# A computed antibody Fv interface on the *Bacillus subtilis* acetyltransferase YitI

## The starting design

The target was YitI, an uncharacterized N-acetyltransferase from *Bacillus subtilis*. The binder was an antibody Fv, with its heavy chain written here as HC and its light chain as LC. Residues are numbered sequentially along each chain, not by an antibody numbering scheme.

Target sequence: MLEVKTISVEDTYEIRHRILRPHQSIEQCKYKEDHAEGSFHLGVFYDGTLISIASFSPQSQPLLTEASAYRLRGMATLEGYRDQKAGSTLIKHAEHKLAESGVQAVWCNARHHVKGYYAKLGWKELGEPFDIPGIGNHIVMYKTLRTSR

Starting design: VH: QVQLPESGPRLVKPSETLSLTCSVSGETNPNVDNTWTWIRQHPGKGLEWIGNINDNGNTDYSPSLKTRLTISIDTSKNQFYLRLNSATAADTAVYYCARTSSLDYPDHYDVGGLDVWGQGTTVTVSS VL: DIVMTQSPLSLPVTPGEPASISCRSSQSLVDRFGENLLDWYLQKPGQSPQLLIYLASNRFSGVPDRFSGSGSGTYFTLKISRVEAEDVGVYYCMQNYQLPPTFGQGTKVEIK

In silico complex, binder last:
Amino acid sequence: MLEVKTISVEDTYEIRHRILRPHQSIEQCKYKEDHAEGSFHLGVFYDGTLISIASFSPQSQPLLTEASAYRLRGMATLEGYRDQKAGSTLIKHAEHKLAESGVQAVWCNARHHVKGYYAKLGWKELGEPFDIPGIGNHIVMYKTLRTSR
Amino acid sequence: QVQLPESGPRLVKPSETLSLTCSVSGETNPNVDNTWTWIRQHPGKGLEWIGNINDNGNTDYSPSLKTRLTISIDTSKNQFYLRLNSATAADTAVYYCARTSSLDYPDHYDVGGLDVWGQGTTVTVSS
Amino acid sequence: DIVMTQSPLSLPVTPGEPASISCRSSQSLVDRFGENLLDWYLQKPGQSPQLLIYLASNRFSGVPDRFSGSGSGTYFTLKISRVEAEDVGVYYCMQNYQLPPTFGQGTKVEIK
Repeated sequence: MLEVKTISVEDTYEIRHRILRPHQSIEQCKYKEDHAEGSFHLGVFYDGTLISIASFSPQSQPLLTEASAYRLRGMATLEGYRDQKAGSTLIKHAEHKLAESGVQAVWCNARHHVKGYYAKLGWKELGEPFDIPGIGNHIVMYKTLRTSR
Repeated sequence: QVQLPESGPRLVKPSETLSLTCSVSGETNPNVDNTWTWIRQHPGKGLEWIGNINDNGNTDYSPSLKTRLTISIDTSKNQFYLRLNSATAADTAVYYCARTSSLDYPDHYDVGGLDVWGQGTTVTVSS
Repeated sequence: DIVMTQSPLSLPVTPGEPASISCRSSQSLVDRFGENLLDWYLQKPGQSPQLLIYLASNRFSGVPDRFSGSGSGTYFTLKISRVEAEDVGVYYCMQNYQLPPTFGQGTKVEIK
């Protein structure tokens, strides 16, 4: 059974390293915003085992007009558990948590060819696709959260 | 438009510390993360990666140099530093600083190439 | 460390003719997303290296379209469709798949 919990940033490092940056040092798995005020980290547990993670930090985006916005990053699911919908469960939990806290939007960078995953969750494209030399073709995805004003 | 001039002493005596500064000038892209890299090139030879540092101060070092190597950053001055202790003649080289940009996605991490290089500074280690 | 082996190490060329440089890695450079973490650099005489190709096949901004990169896994090729005099210098491949990043030995391209 899947259970979503708030975890420490330190709890994310092993999975960030194994899944997202397996060929870099653990130090490269520590994000600048990990300890920023208001940041939180979620884990998905399957029968008590941590199988999926993501991190959310307050961070503005130049094209967003909302006064408070959070950035999603560091999302990863262990390979043996990818058919459990842990990522979408985690994101839906985070959207609810952010909305209850009065946060108005959540956003992320996405490679242009994977934007459909976020679209199925109700996220929208922000601005135009863009290419960053030496990196590739991107789009910002975001979702407006329904919060009291 | 980004420029990465290296500076520091051109002659270092054996056993002393080799110290270099890389200054960042020009516009950077605030939407990407930057990692600042030191590379060297021995006389008549190819390129050798030394280490890097990101804006958080996190470093990776070449295993062969790690025990003598310190890379540090001062983001308020837009400067990055190389210190290589206990210099020997084998450290004689042209030293470059260079930039890598990266972009983080929720489920993916892209690292670009070394897209900006300094002009290089020659350091000779000699008695 | 991943060993990068370039061939040839010296490549005399005639302007207008094609040139090809190979780079072989001691292990696969394909990450879990299918990207080949292999870049190409050119160091012209008396200059700093400059990025030509990133992620095996993408031309960097401002690089002429006569340069192309291809390959996957452990074997990669840089091609120049018609060599020009300004293309002389030393070409390096570099892997950024595993710490430490490592360069090939270089291929010196010169006019014969």

The starting design did not settle into a dependable position on the target, so its interface could not be described residue by residue. Every gain, loss and neutral result below was computed, as were the structures; none was measured. Each variant was compared with the parent sequence, meaning the best design up to that point.

## CDR-H1 and the light-chain framework

In terms of binding the target, HC D33Y presumably made the binder inferior to the parent sequence. The mutation replaced a small acid in CDR-H1 with a large, uncharged aromatic. Neither version gave a trustworthy placement on the target, so the contacts could not explain the result. Asp33 was retained.

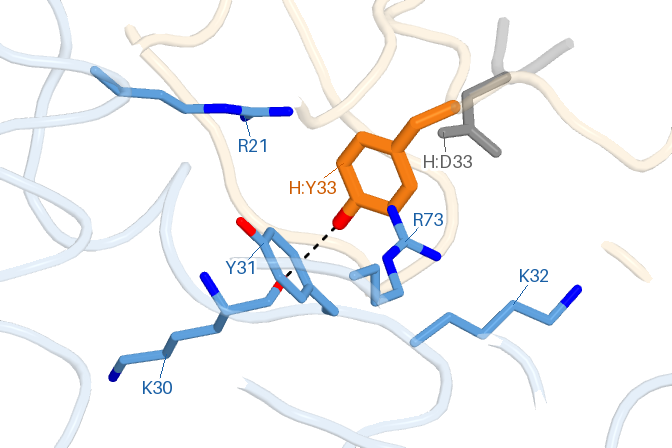
Close-up of HC D33Y with target residues Arg21, Lys30, Tyr31, Lys32 and Arg73, showing the old side chain in gray, the new one in orange and the target in blue. Dashes in these pictures mark polar contacts in a single prediction; the text counts only contacts that most of the models share.

The LC Y54R variant was scored next; the predicted verdict was strongly beneficial. Position 54 lies in the light-chain framework, beside CDR-L2. Tyr54 had no reliably placed contact, whereas Arg54 packed against the target's Gly134 in a complex that could now be read with confidence. A long, flexible side chain may have suited this glycine-containing loop. Y54R entered the parent sequence.

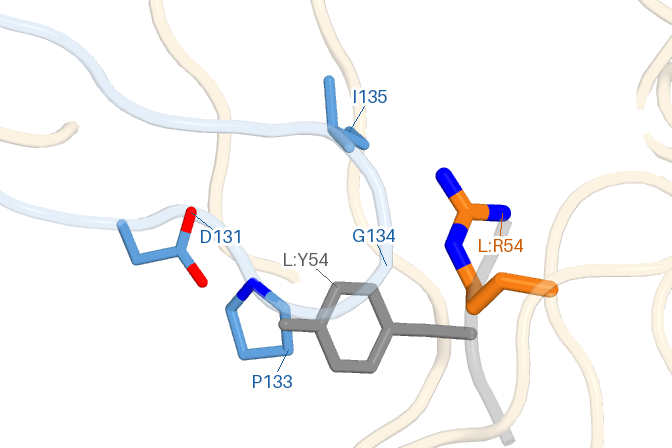
Close-up of LC Y54R with target residues Asp131, Pro133, Gly134 and Ile135.

## CDR-H2 and its neighboring loops

The combination of HC N56Y, N58Y and L103N with LC L99R was flagged as probably looser than the parent sequence. In CDR-H2, Asn56 had packed on the target's Lys32; Tyr56 also covered Tyr31 and hydrogen-bonded to Arg73. Tyr58 turned Asn58's light contacts into packing on Glu27 and Lys30, with a backbone hydrogen bond to Gln28. In CDR-H3, Asn103 kept Leu103's packing on Asn109 and His138 and added a hydrogen bond to His138. LC Arg99 extended Leu99's contact with Ser25 to Gln24. HC Asp60 lost its hydrogen bonds to Ser25 and Gln28, but the contacts as a whole did not explain the predicted loss. The parent sequence was unchanged.

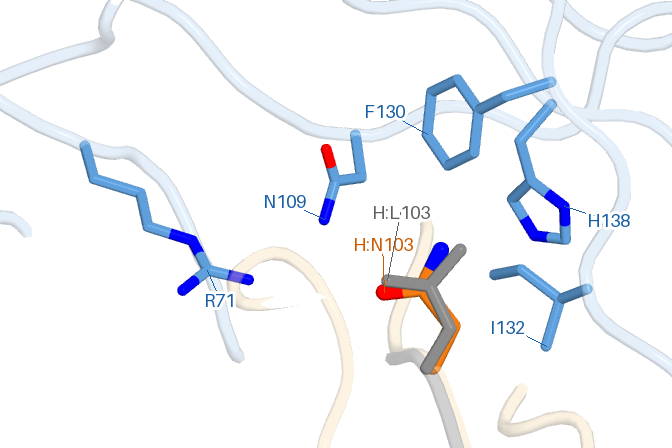
Close-up of HC L103N with target residues Arg71, Asn109, Phe130, Ile132 and His138.

In terms of binding the target, HC N31Q, N56T and D60G with LC N96S presumably left the binder about on par with the parent sequence. Gln31 kept only a light touch on the target's Phe130, losing Asn31's slight contacts with Gln61 and Asn109. Thr56 still packed on Lys32, and LC Ser96 stayed near His23 much as Asn96 had. Gly60 gave up Asp60's hydrogen bonds to Ser25 and Gln28, while HC Asn52, Asn58 and Thr59 gained contacts with those same target residues. That replacement may have offset the loss, although HC Asp33 also lost its salt bridge with Arg73. None of the mutations was adopted.

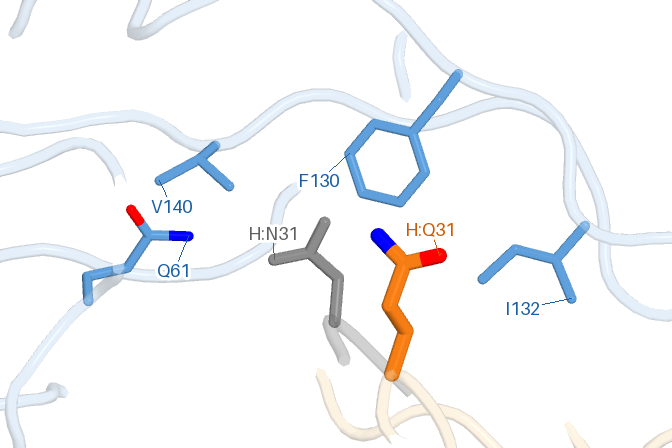
Close-up of HC N31Q with target residues Gln61, Phe130, Ile132 and Val140.

The variant carrying HC T59E and D107S with LC L55I and L99I was scored; the predicted verdict was severely detrimental. In the parent sequence, Asp107 in CDR-H3 joined the target's Met75 backbone to backbone, and its side chain hydrogen-bonded to the backbone of Thr77. Thr59 lightly touched Glu27, LC Leu99 packed on Ser25, and LC Leu55 had no lasting contact. With all the mutations present, the complex no longer had a dependable arrangement. Disturbance at position 107 could have contributed, but the variant did not isolate it. The parent sequence stood.

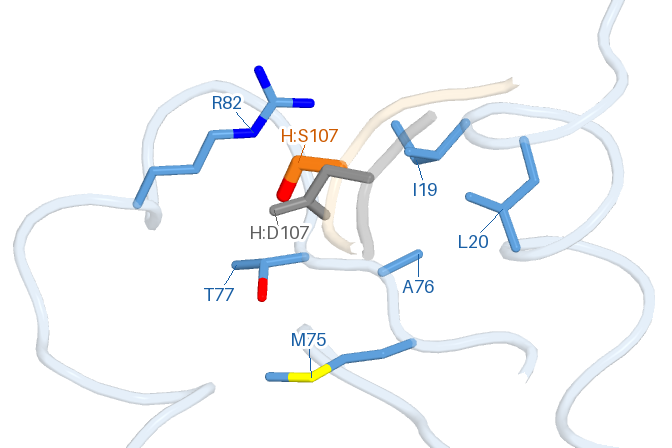
Close-up of HC D107S with target residues Ile19, Leu20, Met75, Ala76, Thr77 and Arg82.

## CDR-H3 across the target's strands

HC N31S, L103G, Y105H and D107N together were flagged as probably tighter than the parent sequence. Asn31 had made only light contacts; Ser31 formed backbone hydrogen bonds to the target's Arg71 and Asn109, packed on Trp107, and used its side chain to hydrogen-bond to Asn109. Gly103 surrendered Leu103's packing on Asn109 and His138. His105 lost Tyr105's hydrogen bond to Arg111 but still packed there, exchanging His138 for Val114. Asn107 preserved Asp107's bonds to Met75 and Thr77 and added packing on Ala76 and Arg82. Small polar side chains may have suited positions 31 and 107, but the gain belonged to the set. All of these mutations joined the parent sequence.

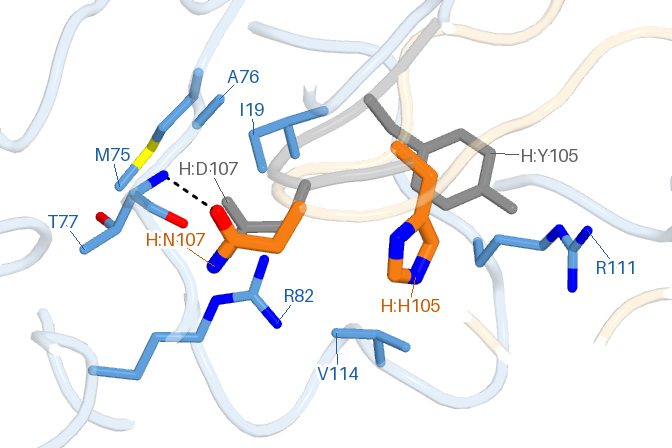
Close-up of HC D107N and Y105H with target residues Ile19, Met75, Ala76, Thr77, Arg82, Arg111 and Val114.

In terms of binding the target, HC D115G presumably made the binder far inferior to the parent sequence. Asp115, late in CDR-H3, had packed on the target's Pro133; Gly115 kept no lasting contact. Nearby, HC Asp110 exchanged its salt bridge with Arg111 for one with Arg21 and gained a backbone-to-backbone hydrogen bond with Leu20. Glycine's lack of a side chain plausibly explains the missing packing, though perhaps not the full size of the loss. Asp115 was kept.

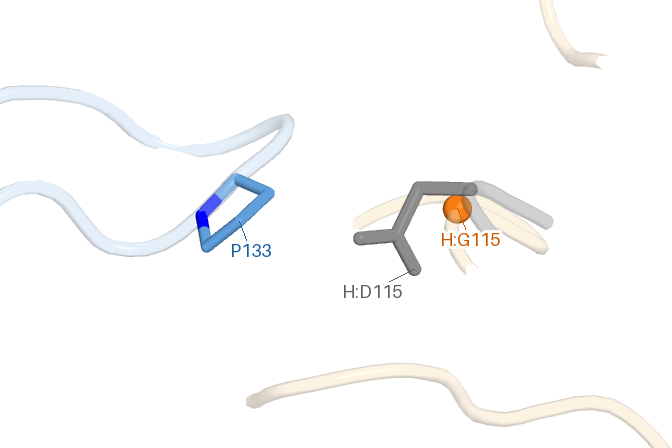
Close-up of HC D115G with target residue Pro133.

The variant combining HC N58H, S101T and D115E with LC L37I was scored; the predicted verdict was detrimental. His58 still packed on the target's Glu27 but lost Asn58's backbone hydrogen bond to Gln28. Thr101 converted Ser101's light contacts into packing on Ile135 and a side-chain hydrogen bond to the backbone of Pro133. Glu115 packed on Pro133 and also reached Gly134, while LC Ile37 stayed against His23 as Leu37 had. The lost bond to Gln28 may have mattered, but the added contacts left the result largely unexplained. The mutations were not carried forward.

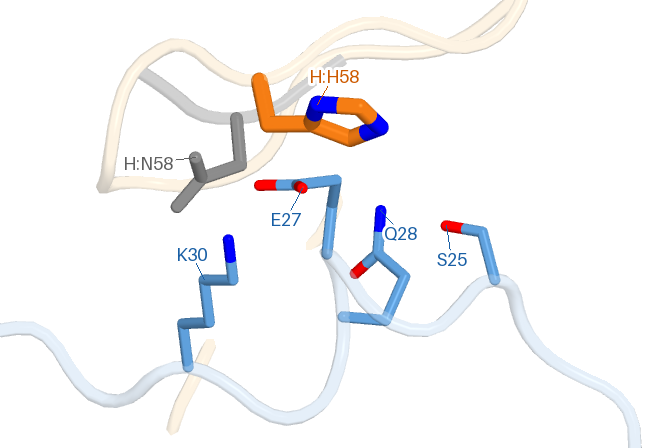
Close-up of HC N58H with target residues Ser25, Glu27, Gln28 and Lys30.

## CDR-H3 and the light-chain loops

HC D110R and G112E with LC F60L and N96L were flagged as probably much looser than the parent sequence. Asp110 in CDR-H3 had formed a salt bridge with the target's Arg111 and packed on Ile135. Gly112 ran lightly past Pro133, Gly134 and Ile135; LC Phe60 packed on Pro133 and Gly134; and LC Asn96 only grazed His23. The variant had no dependable arrangement in which to compare the new side chains. Placing a positive charge near Arg111 may have been unfavorable, but the other mutations could also have contributed. The parent sequence was retained.

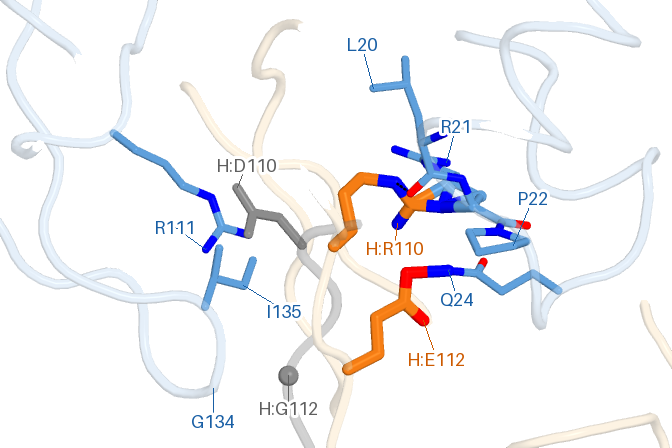
Close-up of HC D110R and G112E with target residues Leu20, Arg21, Pro22, Gln24, Arg111, Gly134 and Ile135.

In terms of binding the target, HC S31G, S101L and D110N with LC L99F presumably made the binder far inferior to the parent sequence. Gly31 kept the backbone hydrogen bonds to the target's Arg71 and Asn109 but lost Ser31's side-chain bond to Asn109 and its packing on Trp107. Leu101 gained packing on Ile132 and Pro133. Asn110 bonded backbone to backbone with Leu20 but lost Asp110's salt bridge with Arg111 and packing on Ile135. LC Phe99 no longer held Leu99's place against Ser25. Asparagine's lack of charge could explain the missing salt bridge, but not how much each mutation cost. None was adopted.

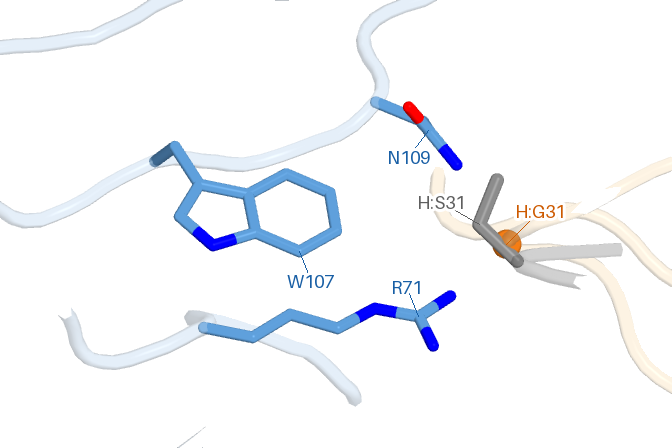
Close-up of HC S31G with target residues Arg71, Trp107 and Asn109.

The variant carrying HC D110Y and G112Q with LC F60V and Y97F was scored; the predicted verdict was severely detrimental. These mutations again removed Asp110's negative charge, altered Gly112 beside the target's Pro133–Ile135 stretch, and reduced LC Phe60's aromatic surface. They also changed LC Tyr97, which had packed on His23 and formed a backbone hydrogen bond to it. No reliable placement remained. Losing the charge opposite Arg111 may have contributed, but the effects were inseparable. The parent sequence did not change.

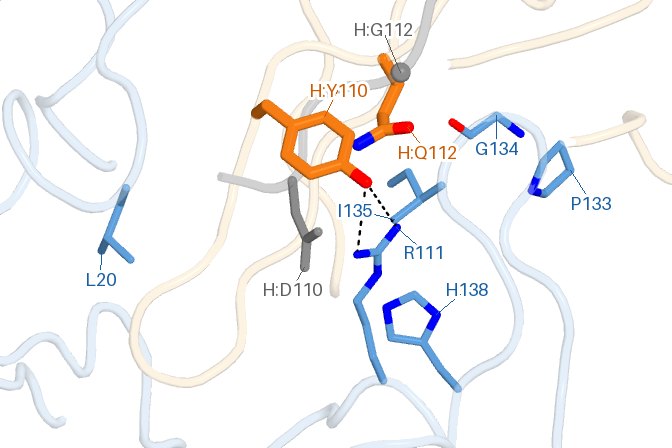
Close-up of HC D110Y and G112Q with target residues Leu20, Arg111, Pro133, Gly134, Ile135 and His138.

## CDR-H1, CDR-H3 and CDR-L3

HC V32Y, made alone, was flagged as probably looser than the parent sequence. Val32 in CDR-H1 had packed on the target's Ile132; Tyr32 covered both Ile132 and Pro133. Neighboring Ser31, however, lost its packing on Trp107 and side-chain hydrogen bond to Asn109, moving onto Phe130 instead. The larger aromatic may have gained surface at Ser31's expense. Val32 remained.

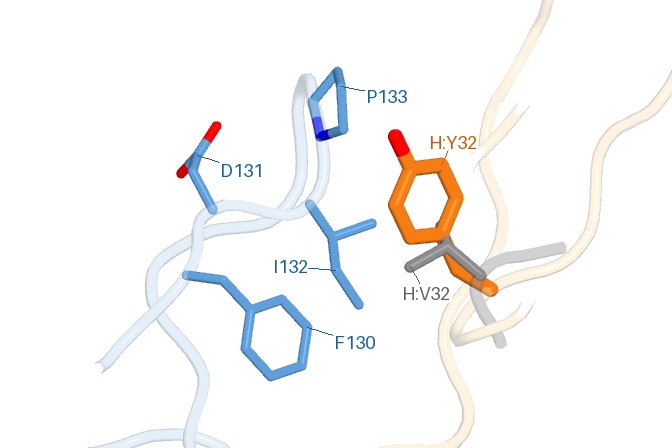
Close-up of HC V32Y with target residues Phe130, Asp131, Ile132 and Pro133.

In terms of binding the target, HC N107D presumably made the binder far inferior to the parent sequence. Asn107 had bonded to the target's Met75 and Thr77 and packed on Ala76 and Arg82. Asp107 instead packed on Arg111 and formed a salt bridge with it, while HC Asp110 shifted its own salt bridge from Arg111 to Arg21. The new negative charge was probably drawn to Arg111, away from the Met75–Thr77 stretch. Aspartate had held that stretch in an earlier parent sequence, so the effect appeared to depend on its surroundings. Asn107 stayed.

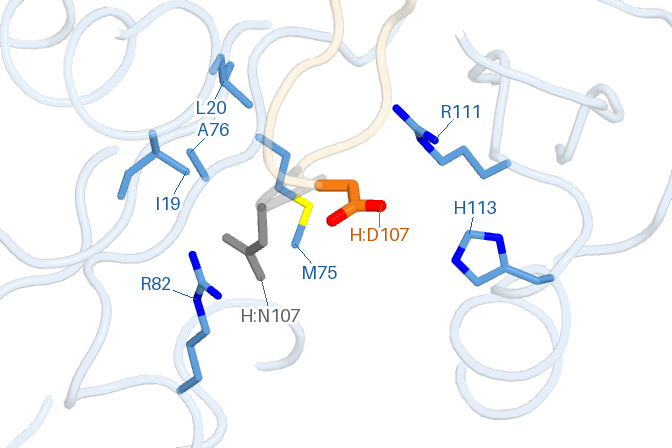
Close-up of HC N107D with target residues Ile19, Leu20, Met75, Ala76, Arg82, Arg111 and His113.

The LC Y97G variant was scored; the predicted verdict was severely detrimental. Tyr97 in CDR-L3 had packed on the target's His23 and bonded to it through its backbone; Gly97 made only a passing contact. LC Asp31 also lost its hydrogen bond to His23. Removing the aromatic side chain probably weakened the light chain's hold on this histidine. Tyr97 was preserved.

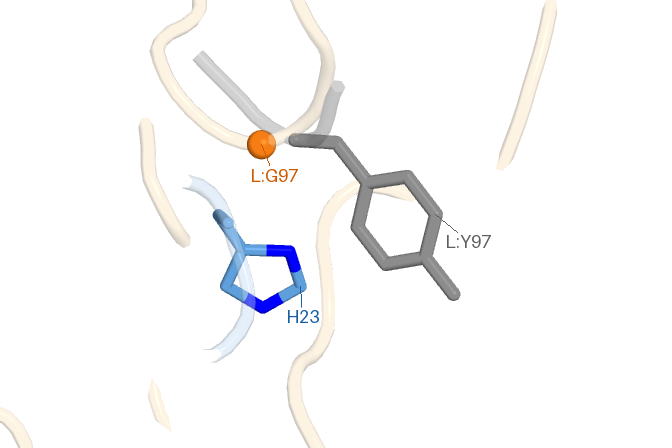
Close-up of LC Y97G with target residue His23.

## The Arg21 and Lys30–Lys32 surfaces

HC S102T was flagged as probably tighter than the parent sequence. Ser102 in CDR-H3 had only skimmed the target's Arg21, Ile132 and Ile135, whereas Thr102 packed on Arg21 and hydrogen-bonded to it. HC Asp33 also gained a salt bridge with Lys32, and LC Phe33 packed on Glu79. Threonine's slightly larger side chain, still bearing a hydroxyl, may have engaged Arg21 more fully. S102T became part of the parent sequence.

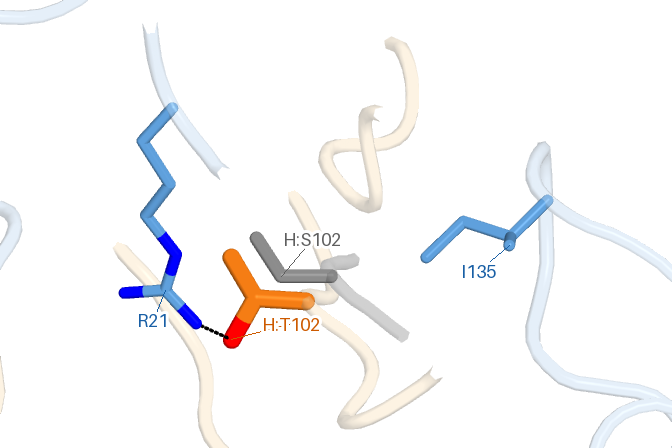
Close-up of HC S102T with target residues Arg21 and Ile135.

In terms of binding the target, HC N56F presumably made the binder inferior to the parent sequence. Asn56 had used its side chain to hydrogen-bond to the backbone of the target's Lys30, Tyr31 and Lys32. Phe56 packed across all of them but could not replace those bonds, and HC Asp33 lost its salt bridge with Lys32. Nonpolar surface was probably a poor exchange for hydrogen bonding here. Asn56 was kept.

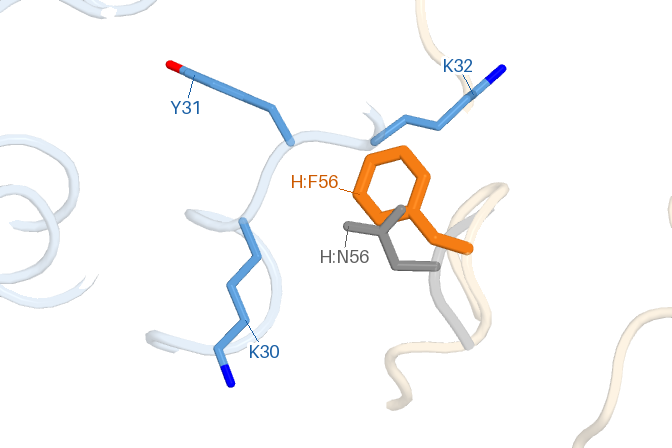
Close-up of HC N56F with target residues Lys30, Tyr31 and Lys32.

The HC H108I variant was scored; the predicted verdict was severely detrimental. His108 in CDR-H3 had only light contacts with the target's Ile19 and Leu20, and Ile108 retained them while also brushing Arg111. The losses lay elsewhere: HC Asp33 no longer paired with Lys32, LC Asp31 lost its bond to His23, and LC Phe33 left Glu79. The contacts did not show how position 108 caused these changes. His108 remained.

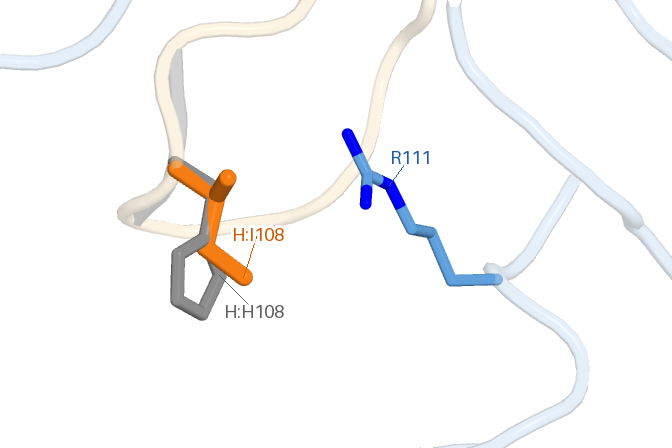
Close-up of HC H108I with target residue Arg111.

## The final complex

The best design overall was the parent sequence containing LC Y54R and HC N31S, S102T, L103G, Y105H and D107N. It was predicted to bind far better than the starting design, with a confidently modelled interface.

Final design: VH: QVQLPESGPRLVKPSETLSLTCSVSGETNPSVDNTWTWIRQHPGKGLEWIGNINDNGNTDYSPSLKTRLTISIDTSKNQFYLRLNSATAADTAVYYCARTSTGDHPNHYDVGGLDVWGQGTTVTVSS VL: DIVMTQSPLSLPVTPGEPASISCRSSQSLVDRFGENLLDWYLQKPGQSPQLLIRLASNRFSGVPDRFSGSGSGTYFTLKISRVEAEDVGVYYCMQNYQLPPTFGQGTKVEIK

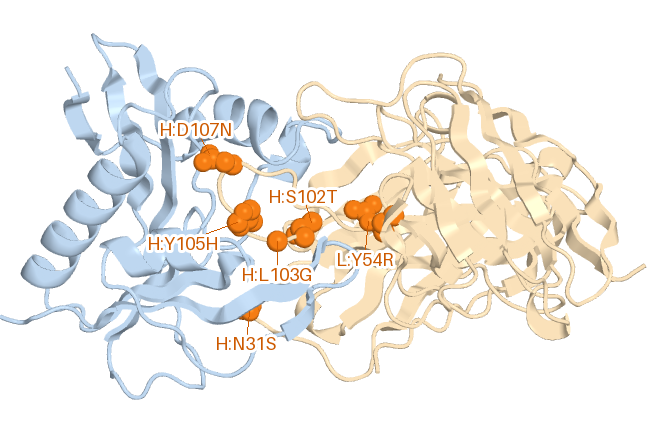
The whole final complex, with the target in pale blue, the binder in pale orange and the side chains that differ from the start shown as orange spheres.

## What this target wants from a binder

The predictions favor acidic heavy-chain residues opposite the target's basic patches. In the final model, Asp33 and Asp55 met Lys32, Asp104 met Arg71 and Arg73, and Asp110 met Arg21. Replacing Asp110 with arginine, asparagine or tyrosine accompanied large predicted losses, although always alongside other mutations. Acidity was not useful everywhere: at position 107, asparagine was favored over aspartate in the later background, where it held the Met75–Thr77 stretch.

Compact polar side chains suited several other positions. Ser31 met Asn109 and Trp107, Thr102 engaged Arg21, and Asn56 bonded along Lys30–Lys32. Phenylalanine at 56 and tyrosine at 32 are best avoided, since both were predicted to weaken binding when introduced alone. Asp115 should not become glycine, and His108 should not become isoleucine, though the reason for the latter remains unclear. The need for Asp60 is less certain, because a variant lacking it was predicted to perform about equally.

On the light chain, the predictions favor Tyr97 against His23 and Arg54 at Gly134. Phe60 also packed on Pro133 and Gly134, but its replacements were examined only in combinations. The broad lesson is to match charge and hydrogen bonding to each patch, and not to assume that a larger side chain or a longer set of contacts means tighter predicted binding.